# Reshaping a nanobody against a nitrite reductase small subunit

The starting design was a nanobody that sat on the small subunit of nitrite reductase (NAD(P)H) from Dietzia, holding it through CDR2 and CDR3. All structures and outcomes here were computed rather than measured, and may be mistaken. Residues are numbered sequentially along each chain, not by an antibody scheme.

Target sequence: MGRRAPRRDRRLPGRRLIPGRGVAALLPDGRQVAVYKIDDDEVRALCNIDPVARAAVMSRGLVGDRAGEPAVISPIGKQAYALADGRGLDDPSHGLSVFPARVAADGTVFVATQPAVRHARVIAA

Starting nanobody: QVQLVESGGGLVQTGGSLRLSCAASGRTLSTYTLGWFRQAPGKEREFVSSIRWKHGWMFYANSVKGRFTISRDNAKNTVYLQMNSLKAEDTAVYYCAASRTKPLTGLKEDEVDYWGQGTQVTVSS

Structure prediction before any mutation:
Amino acid sequence: MGRRAPRRDRRLPGRRLIPGRGVAALLPDGRQVAVYKIDDDEVRALCNIDPVARAAVMSRGLVGDRAGEPAVISPIGKQAYALADGRGLDDPSHGLSVFPARVAADGTVFVATQPAVRHARVIAA
Amino acid sequence: QVQLVESGGGLVQTGGSLRLSCAASGRTLSTYTLGWFRQAPGKEREFVSSIRWKHGWMFYANSVKGRFTISRDNAKNTVYLQMNSLKAEDTAVYYCAASRTKPLTGLKEDEVDYWGQGTQVTVSS
Repeated sequence: MGRRAPRRDRRLPGRRLIPGRGVAALLPDGRQVAVYKIDDDEVRALCNIDPVARAAVMSRGLVGDRAGEPAVISPIGKQAYALADGRGLDDPSHGLSVFPARVAADGTVFVATQPAVRHARVIAA
Repeated sequence: QVQLVESGGGLVQTGGSLRLSCAASGRTLSTYTLGWFRQAPGKEREFVSSIRWKHGWMFYANSVKGRFTISRDNAKNTVYLQMNSLKAEDTAVYYCAASRTKPLTGLKEDEVDYWGQGTQVTVSS
């Protein structure tokens, strides 16, 4: 094992997150993630590129639901993606990769640099 | 400490409806997920439905989707399970459950912190 841990997290200050709102963050591999604050000790991170709109806009989306299932809703076209696994709730042929994320005791947000749930990458148009 | 008291069980014919109630007492529920499990004779206890109290997010086992609806009443600290289109397979003891966890899927049995006493639901033809 090297001096550093084998896995790296992207760090964000928790003060920048407003409940129900997202911010965009850039990962070292060039991927953009949208990081949403669900509650004081709870965050979710999903791909920032809306595959239906082909635009990096998901951080401007809203946390809400479809028939009670928690989702993030695109600001363009109102496509919904499940918070748990990123699957498209309106169009299952699309999805958002989901990245592990956590809030540390001091409020710092960590986002893993690799997804736990993978969907096809889409390049913003 | 949370105490859970179920009511509303009984005997009903196939195709009928029944509404279960679970009154929670002791503490504020805003950090809890409440829900229902059931156990048929000779089977393991299985997840039926849950609701994350603060957000109102709802989760269902596949076997009950479209037939059962979970809901809550904040003023009464009560969760309800409306059971429609009942089948013989729905015969079980139904348990109210409360968990401090906040999953974005259904509850697992090992995540439950408090159980109710159970109420019998019997569906006859």

The binder's Arg52, Lys54 and Lys102 formed salt bridges with an acidic stretch of the target, at Glu42, Asp39 and Asp41 respectively. Nearby, binder Trp57 lay against target Ile38, Val63 and Pro70, binder Phe59 against Pro70, and binder Leu104 against Arg44, Pro70, Leu83 and Ala84. The binder's His55 touched target Ile38 and hydrogen-bonded to its backbone, while its Met58 made a backbone-to-backbone hydrogen bond with target Gly68.

Each new design was made from, and compared with, the best one so far, called the incumbent.

## The acidic stretch and the neighbouring nonpolar patch

Design 1, M58L+F59S+K102V+L104P, scored far below the starting incumbent. No reliable pose emerged, so the new contacts were unknown. The changes removed the charge facing target Asp41 and shrank side chains covering target Pro70. Either loss could have mattered, but neither was isolated.

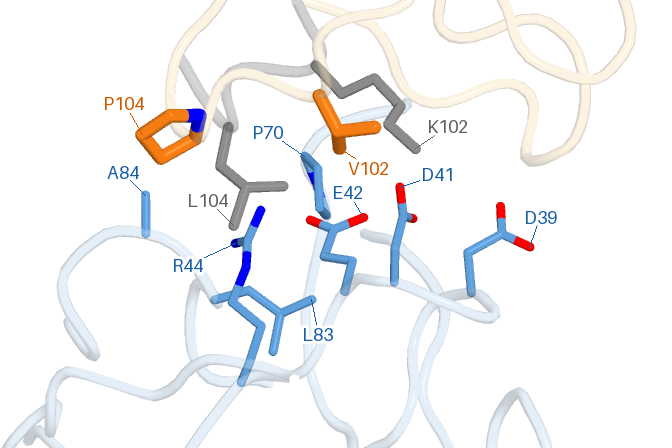
Binder changes L104P and K102V near target Asp41, Glu42, Arg44 and Pro70, with old side chains in gray, new ones in orange and target residues in blue. The close-ups each come from a single predicted structure, whose polar contacts are dashed; the text follows the consensus of the predictions, so the two can differ.

Design 2, R52M+K54P+F59R+L104V, was predicted to be severely damaging. It also could not be placed with confidence. It gave up the basic partners of target Glu42 and Asp39, put a charge where a ring had met target Pro70, and shortened binder residue 104, leaving several possible causes.

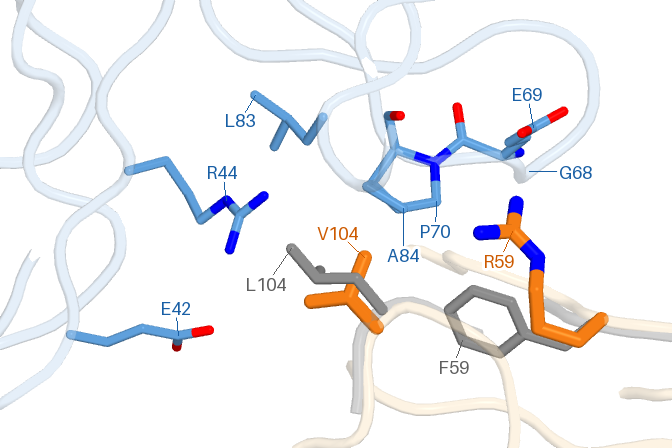
L104V and F59R, laid onto the earlier design's pose, near target Arg44, Glu69, Pro70 and Leu83.

Design 3, L104W alone, was predicted to be tolerated, scoring about level with the incumbent without replacing it. Tryptophan kept leucine's contacts, reached target Ile38 and Glu42, and hydrogen-bonded to the latter. Binder Met58 also settled against target Gly68, and binder Lys102 against Glu42. The site evidently had room for a large ring, although the extra contacts brought no clear advantage.

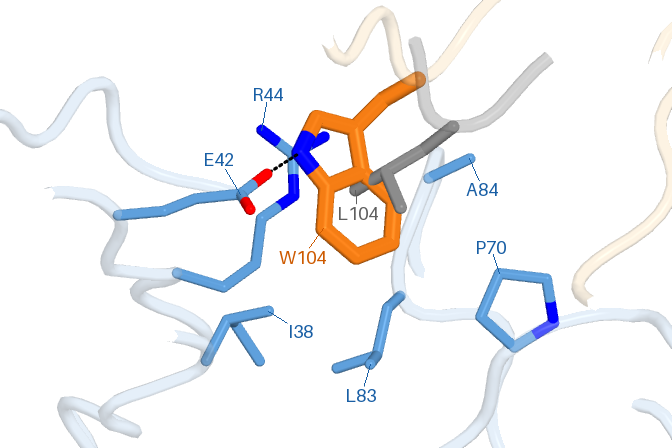
L104W among target Ile38, Glu42, Arg44, Pro70, Leu83 and Ala84.

Design 4, K54Y, underperformed in silico. The CDR2 lysine had rested against target Asp39 and paired with its charge, whereas tyrosine found no lasting contact. Binder Lys102 picked up a salt bridge to Asp39, but apparently could not make up for the loss.

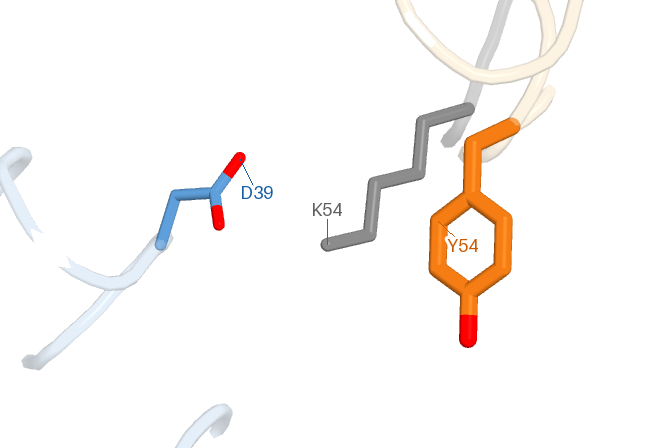
K54Y beside target Asp39.

## The Gly68 loop and the surface around target Arg44

Design 5, H55Q+M58L+L104W+E109P, outperformed the start in silico and became the incumbent, carrying all four changes forward. Binder Gln55 gave up histidine's hydrogen bond and only grazed target Ile38 and Asp39. Binder Leu58 kept the backbone bond to target Gly68 and also packed against that residue. Trp104 in CDR3 again reached target Ile38 and hydrogen-bonded to Glu42, while binder position 109 had no stable contact before or after. Since L104W alone had been neutral, the gain probably needed at least one of the other changes.

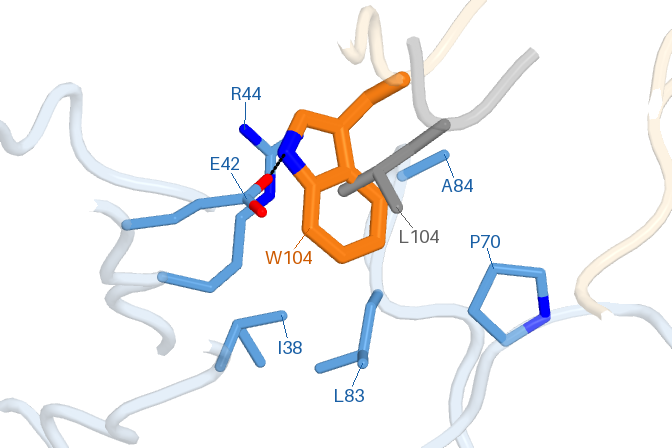
L104W in design 5, with target Ile38, Glu42, Arg44 and Leu83.

Design 6, L29I+T31D+L58T+S99A, was expected to be a weaker binder than the new incumbent. Threonine at binder position 58 preserved the backbone bond to target Gly68 but lost leucine's packing there. That was a plausible cost, though the other changes, none in steady contact with the target, could have altered the shape of CDR1 or CDR3.

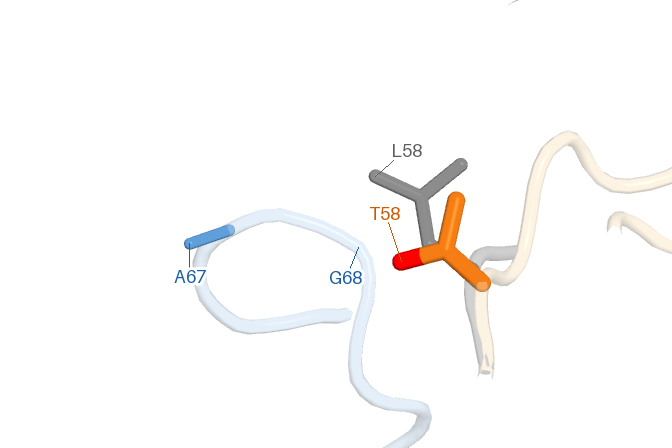
L58T beside target Ala67 and Gly68.

Design 7, W104Y, was predicted to be advantageous and took over as the incumbent. Tyrosine retained the hydrogen bond to target Glu42 and the packing against Arg44, Leu83 and Ala84, while letting go of Ile38 and Pro70. Binder Trp57 gained contact with target Leu83, and binder Lys54 packed against target Asp39. The slimmer ring may have supplied both a nonpolar face and a hydrogen-bond donor while letting its neighbours settle.

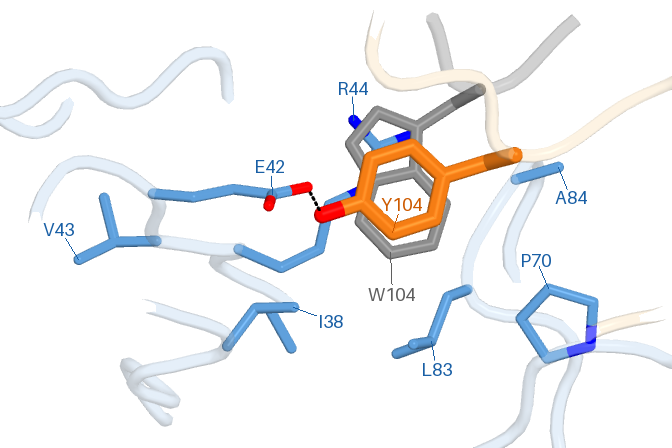
W104Y among target Glu42, Arg44, Leu83 and Ala84.

Design 8, Y104D, scored below the incumbent. Aspartate formed a salt bridge with target Arg44 and still touched Ala84, but lost the Glu42 hydrogen bond and the Leu83 contact. Binder Arg52 now lay close to the like-charged target Arg44, and binder Trp57 reached target Val63. The new ion pair seemingly did not repay the loss of the ring and its hydroxyl.

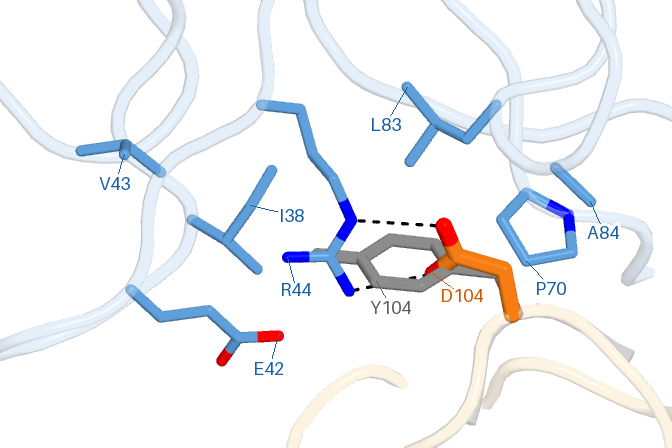
Y104D near target Glu42, Arg44 and Ala84.

## CDR2 over target Ile38 and Pro70

Design 9, W57Y+L58T+S99A+Y104W, underperformed by a wide margin in silico. The complex was too uncertain for its contacts to be read. The design reversed the favourable tyrosine change and shrank the binder ring covering target Ile38, Pro70 and Leu83, but the share of each change was unknown.

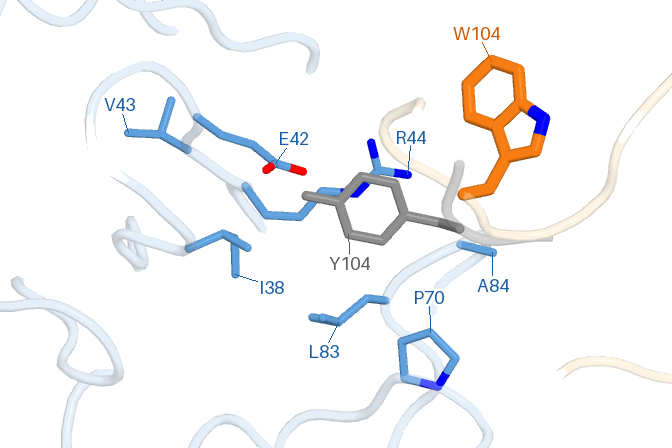
Y104W, laid onto the earlier design's pose, near target Ile38, Glu42, Arg44 and Pro70.

In design 10, W57P+L58I+K102T+Y104S was expected to hurt greatly. Again there was no dependable pose. Replacing binder Trp57 and Tyr104 with small residues probably uncovered much of the nonpolar patch, and proline may also have distorted CDR2.

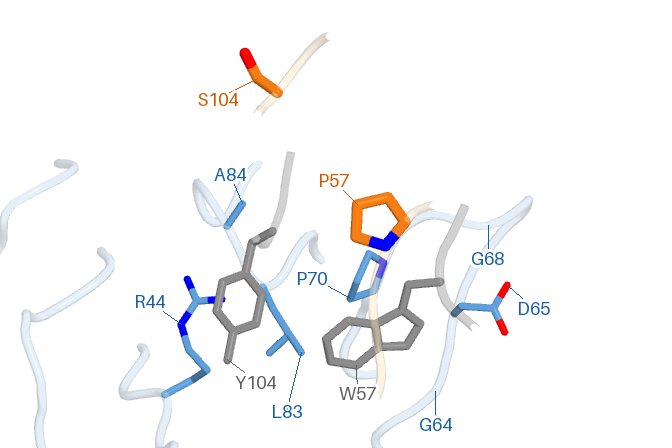
W57P and Y104S with target Arg44, Gly68, Pro70 and Leu83.

Design 11, W57F alone, scored far below the incumbent. Phenylalanine still met target Ile38 and Pro70, but touched Val63 in place of Leu83. Next door, binder Leu58 lost both its backbone bond and its packing with target Gly68, and its backbone bonded to target Asp65 instead. New hydrogen bonds also joined binder Gln55 to target Asp39, and binder Lys65 to the backbone of target Ala67. This rearrangement suggested that the full indole helped seat CDR2 against the target loop, a job that another aromatic ring need not do.

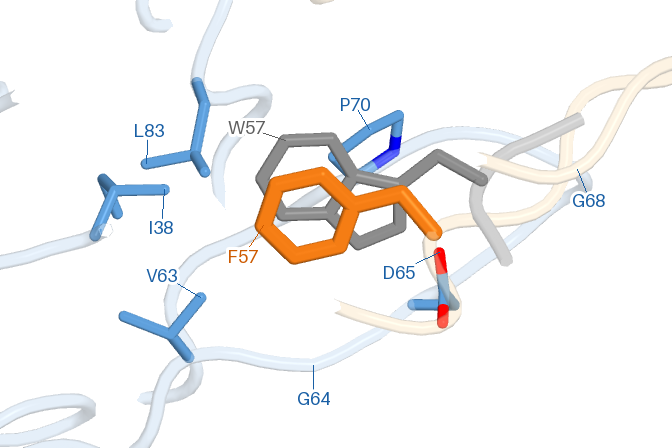
W57F among target Ile38, Val63, Asp65, Gly68, Pro70 and Leu83.

## CDR3 against target Glu42 and Arg44

Design 12, Y32L+L58T+Y104W+K108P, was predicted to be damaging. Tryptophan kept the hydrogen bond to target Glu42 and spread over more of the target, but binder Trp57 lost target Leu83 and binder Lys102 lost its packing against Glu42. Threonine again held target Gly68 only through the backbone, and binder positions 32 and 108 remained without stable contacts. The result agreed with the earlier preference for tyrosine, without isolating it.

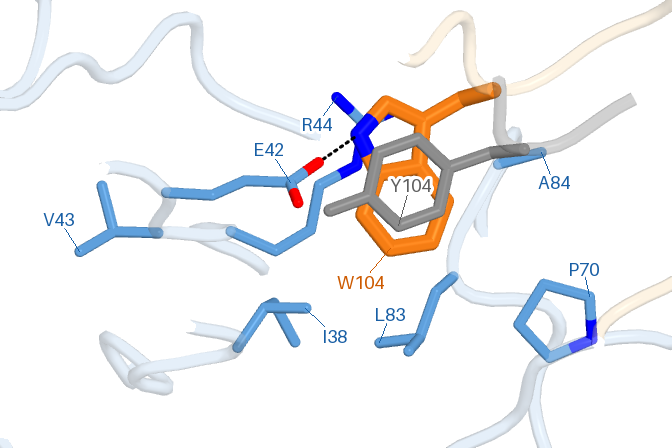
Y104W in design 12, among target Ile38, Glu42, Arg44, Pro70 and Leu83.

Design 13, Y104H, was expected to be a much weaker binder. Histidine kept only the contact with target Arg44, losing Glu42, Leu83 and Ala84, and binder Arg52 again sat near Arg44's positive charge. The smaller, more polar ring apparently could not span the site. Unlike aspartate, it gained no salt bridge in return, which may explain its larger predicted cost.

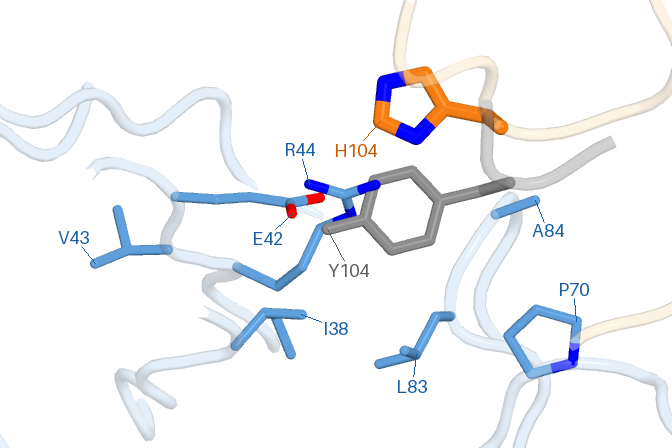
Y104H near target Glu42, Arg44, Leu83 and Ala84.

Design 14, F59Y+K102N+Y104D+T105D, heavily underperformed the incumbent in silico. Binder Tyr59 still covered target Pro70, but in CDR3 Asp104 held only a salt bridge to target Arg44, Asn102 scarcely reached target Glu42, and Asp105 lost threonine's faint touch on target Ala84. Elsewhere, binder Lys54 stopped packing against target Asp39, binder Arg52 neared target Arg44, and binder Trp57 gained target Val63. Making CDR3 more negative beside an acidic surface may have compounded the cost of Y104D.

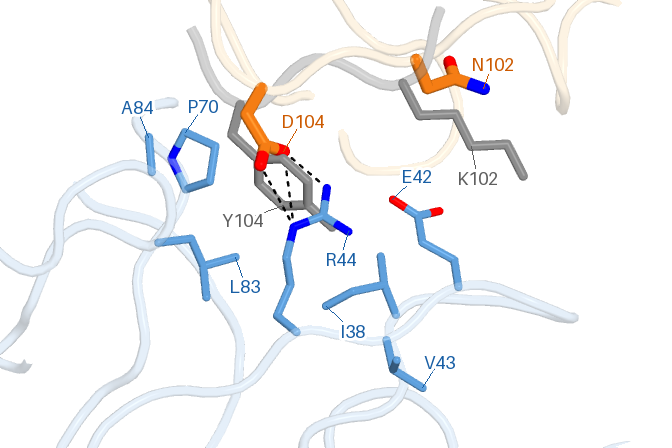
Y104D and K102N near target Glu42, Arg44 and Ala84.

Design 15, R52L+Q55K+L58W+Y104R, was predicted to be highly damaging. It yielded no trustworthy binding arrangement. Removing the salt bridge to target Glu42 and introducing a positive charge near target Arg44 were both plausible causes, though neither was tested alone.

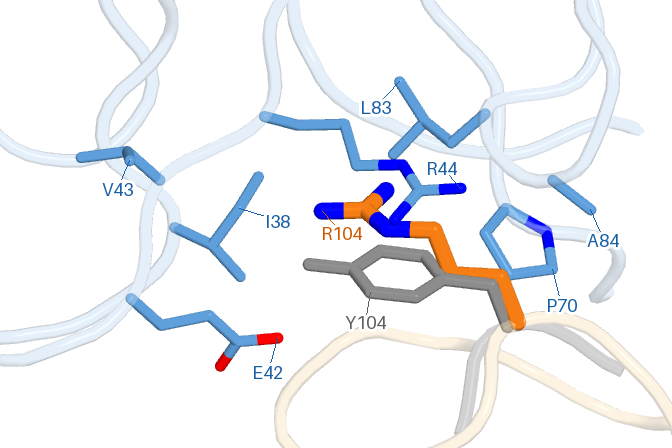
Y104R, laid onto the earlier design's pose, near target Glu42, Arg44 and Leu83.

Design 16, T28S+L58I+S99A+Y104W, scored far below the incumbent. Isoleucine preserved leucine's interactions with target Gly68, and binder positions 28 and 99 made no lasting contact. Tryptophan lay against target Arg44, Pro70, Leu83 and Ala84, this time without the Glu42 hydrogen bond. As in design 12, binder Trp57 and Lys102 lost their packing against target Leu83 and Glu42 respectively. The missing bond may have deepened the loss, but the contacts did not fully explain its size.

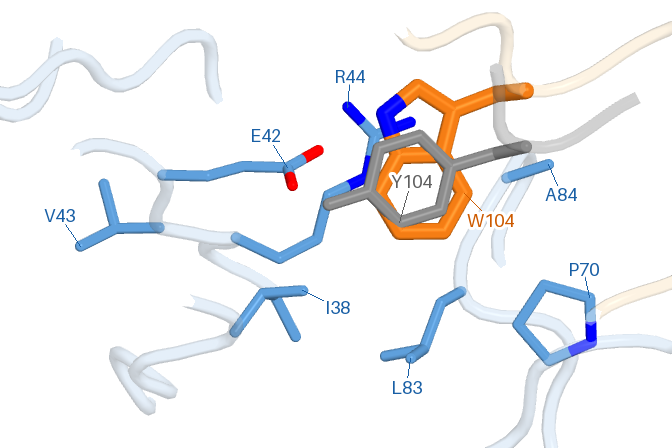
Y104W in design 16, with target Glu42, Arg44, Pro70, Leu83 and Ala84.

In design 17, K102S was expected to hurt. The binder's lysine had lain against target Glu42, which serine hardly reached, and a new contact between binder Trp57 and target Val63 did not compensate. Length, positive charge or both probably suited this acidic edge.

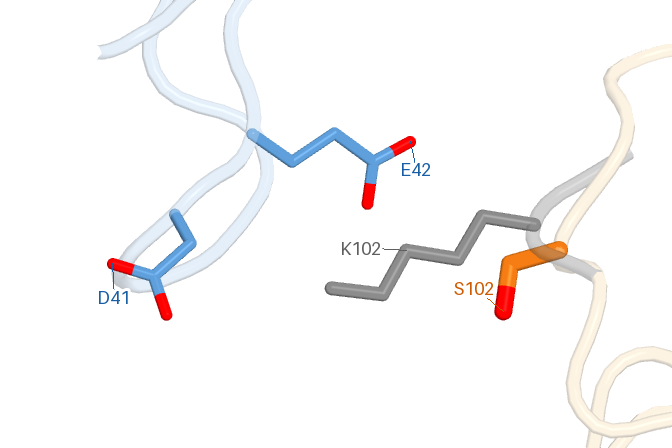
K102S beside target Asp41 and Glu42.

## The interface as a whole

The best design overall was design 7, which differed from the start by H55Q+M58L+L104Y+E109P. It scored far above the starting nanobody, and its interface was predicted with moderate confidence.

Final nanobody: QVQLVESGGGLVQTGGSLRLSCAASGRTLSTYTLGWFRQAPGKEREFVSSIRWKQGWLFYANSVKGRFTISRDNAKNTVYLQMNSLKAEDTAVYYCAASRTKPYTGLKPDEVDYWGQGTQVTVSS

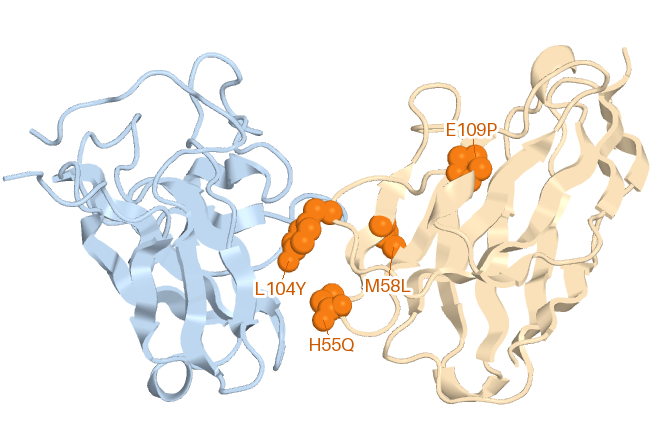
The final complex, with the target in pale blue, the binder in pale orange and the side chains that differ from the start as orange spheres.

The predictions favoured a binder with an aromatic centre and a basic rim. At the centre, they preferred tryptophan at binder position 57, over target Ile38, Pro70 and Leu83, and tyrosine at binder position 104, hydrogen-bonding to target Glu42 while lying against Arg44, Leu83 and Ala84. Binder Phe59 on target Pro70 and binder Leu58 on target Gly68 completed the packing, although neither position was changed alone.

At the rim, single changes supported keeping lysine at binder positions 54 and 102, facing target Asp39 and Glu42. Binder Arg52 also paired with Glu42, but was replaced only alongside other changes. The predictions argued against removing these basic side chains, shrinking the ring at position 57, or placing a small polar residue at position 104, even one that gained a salt bridge.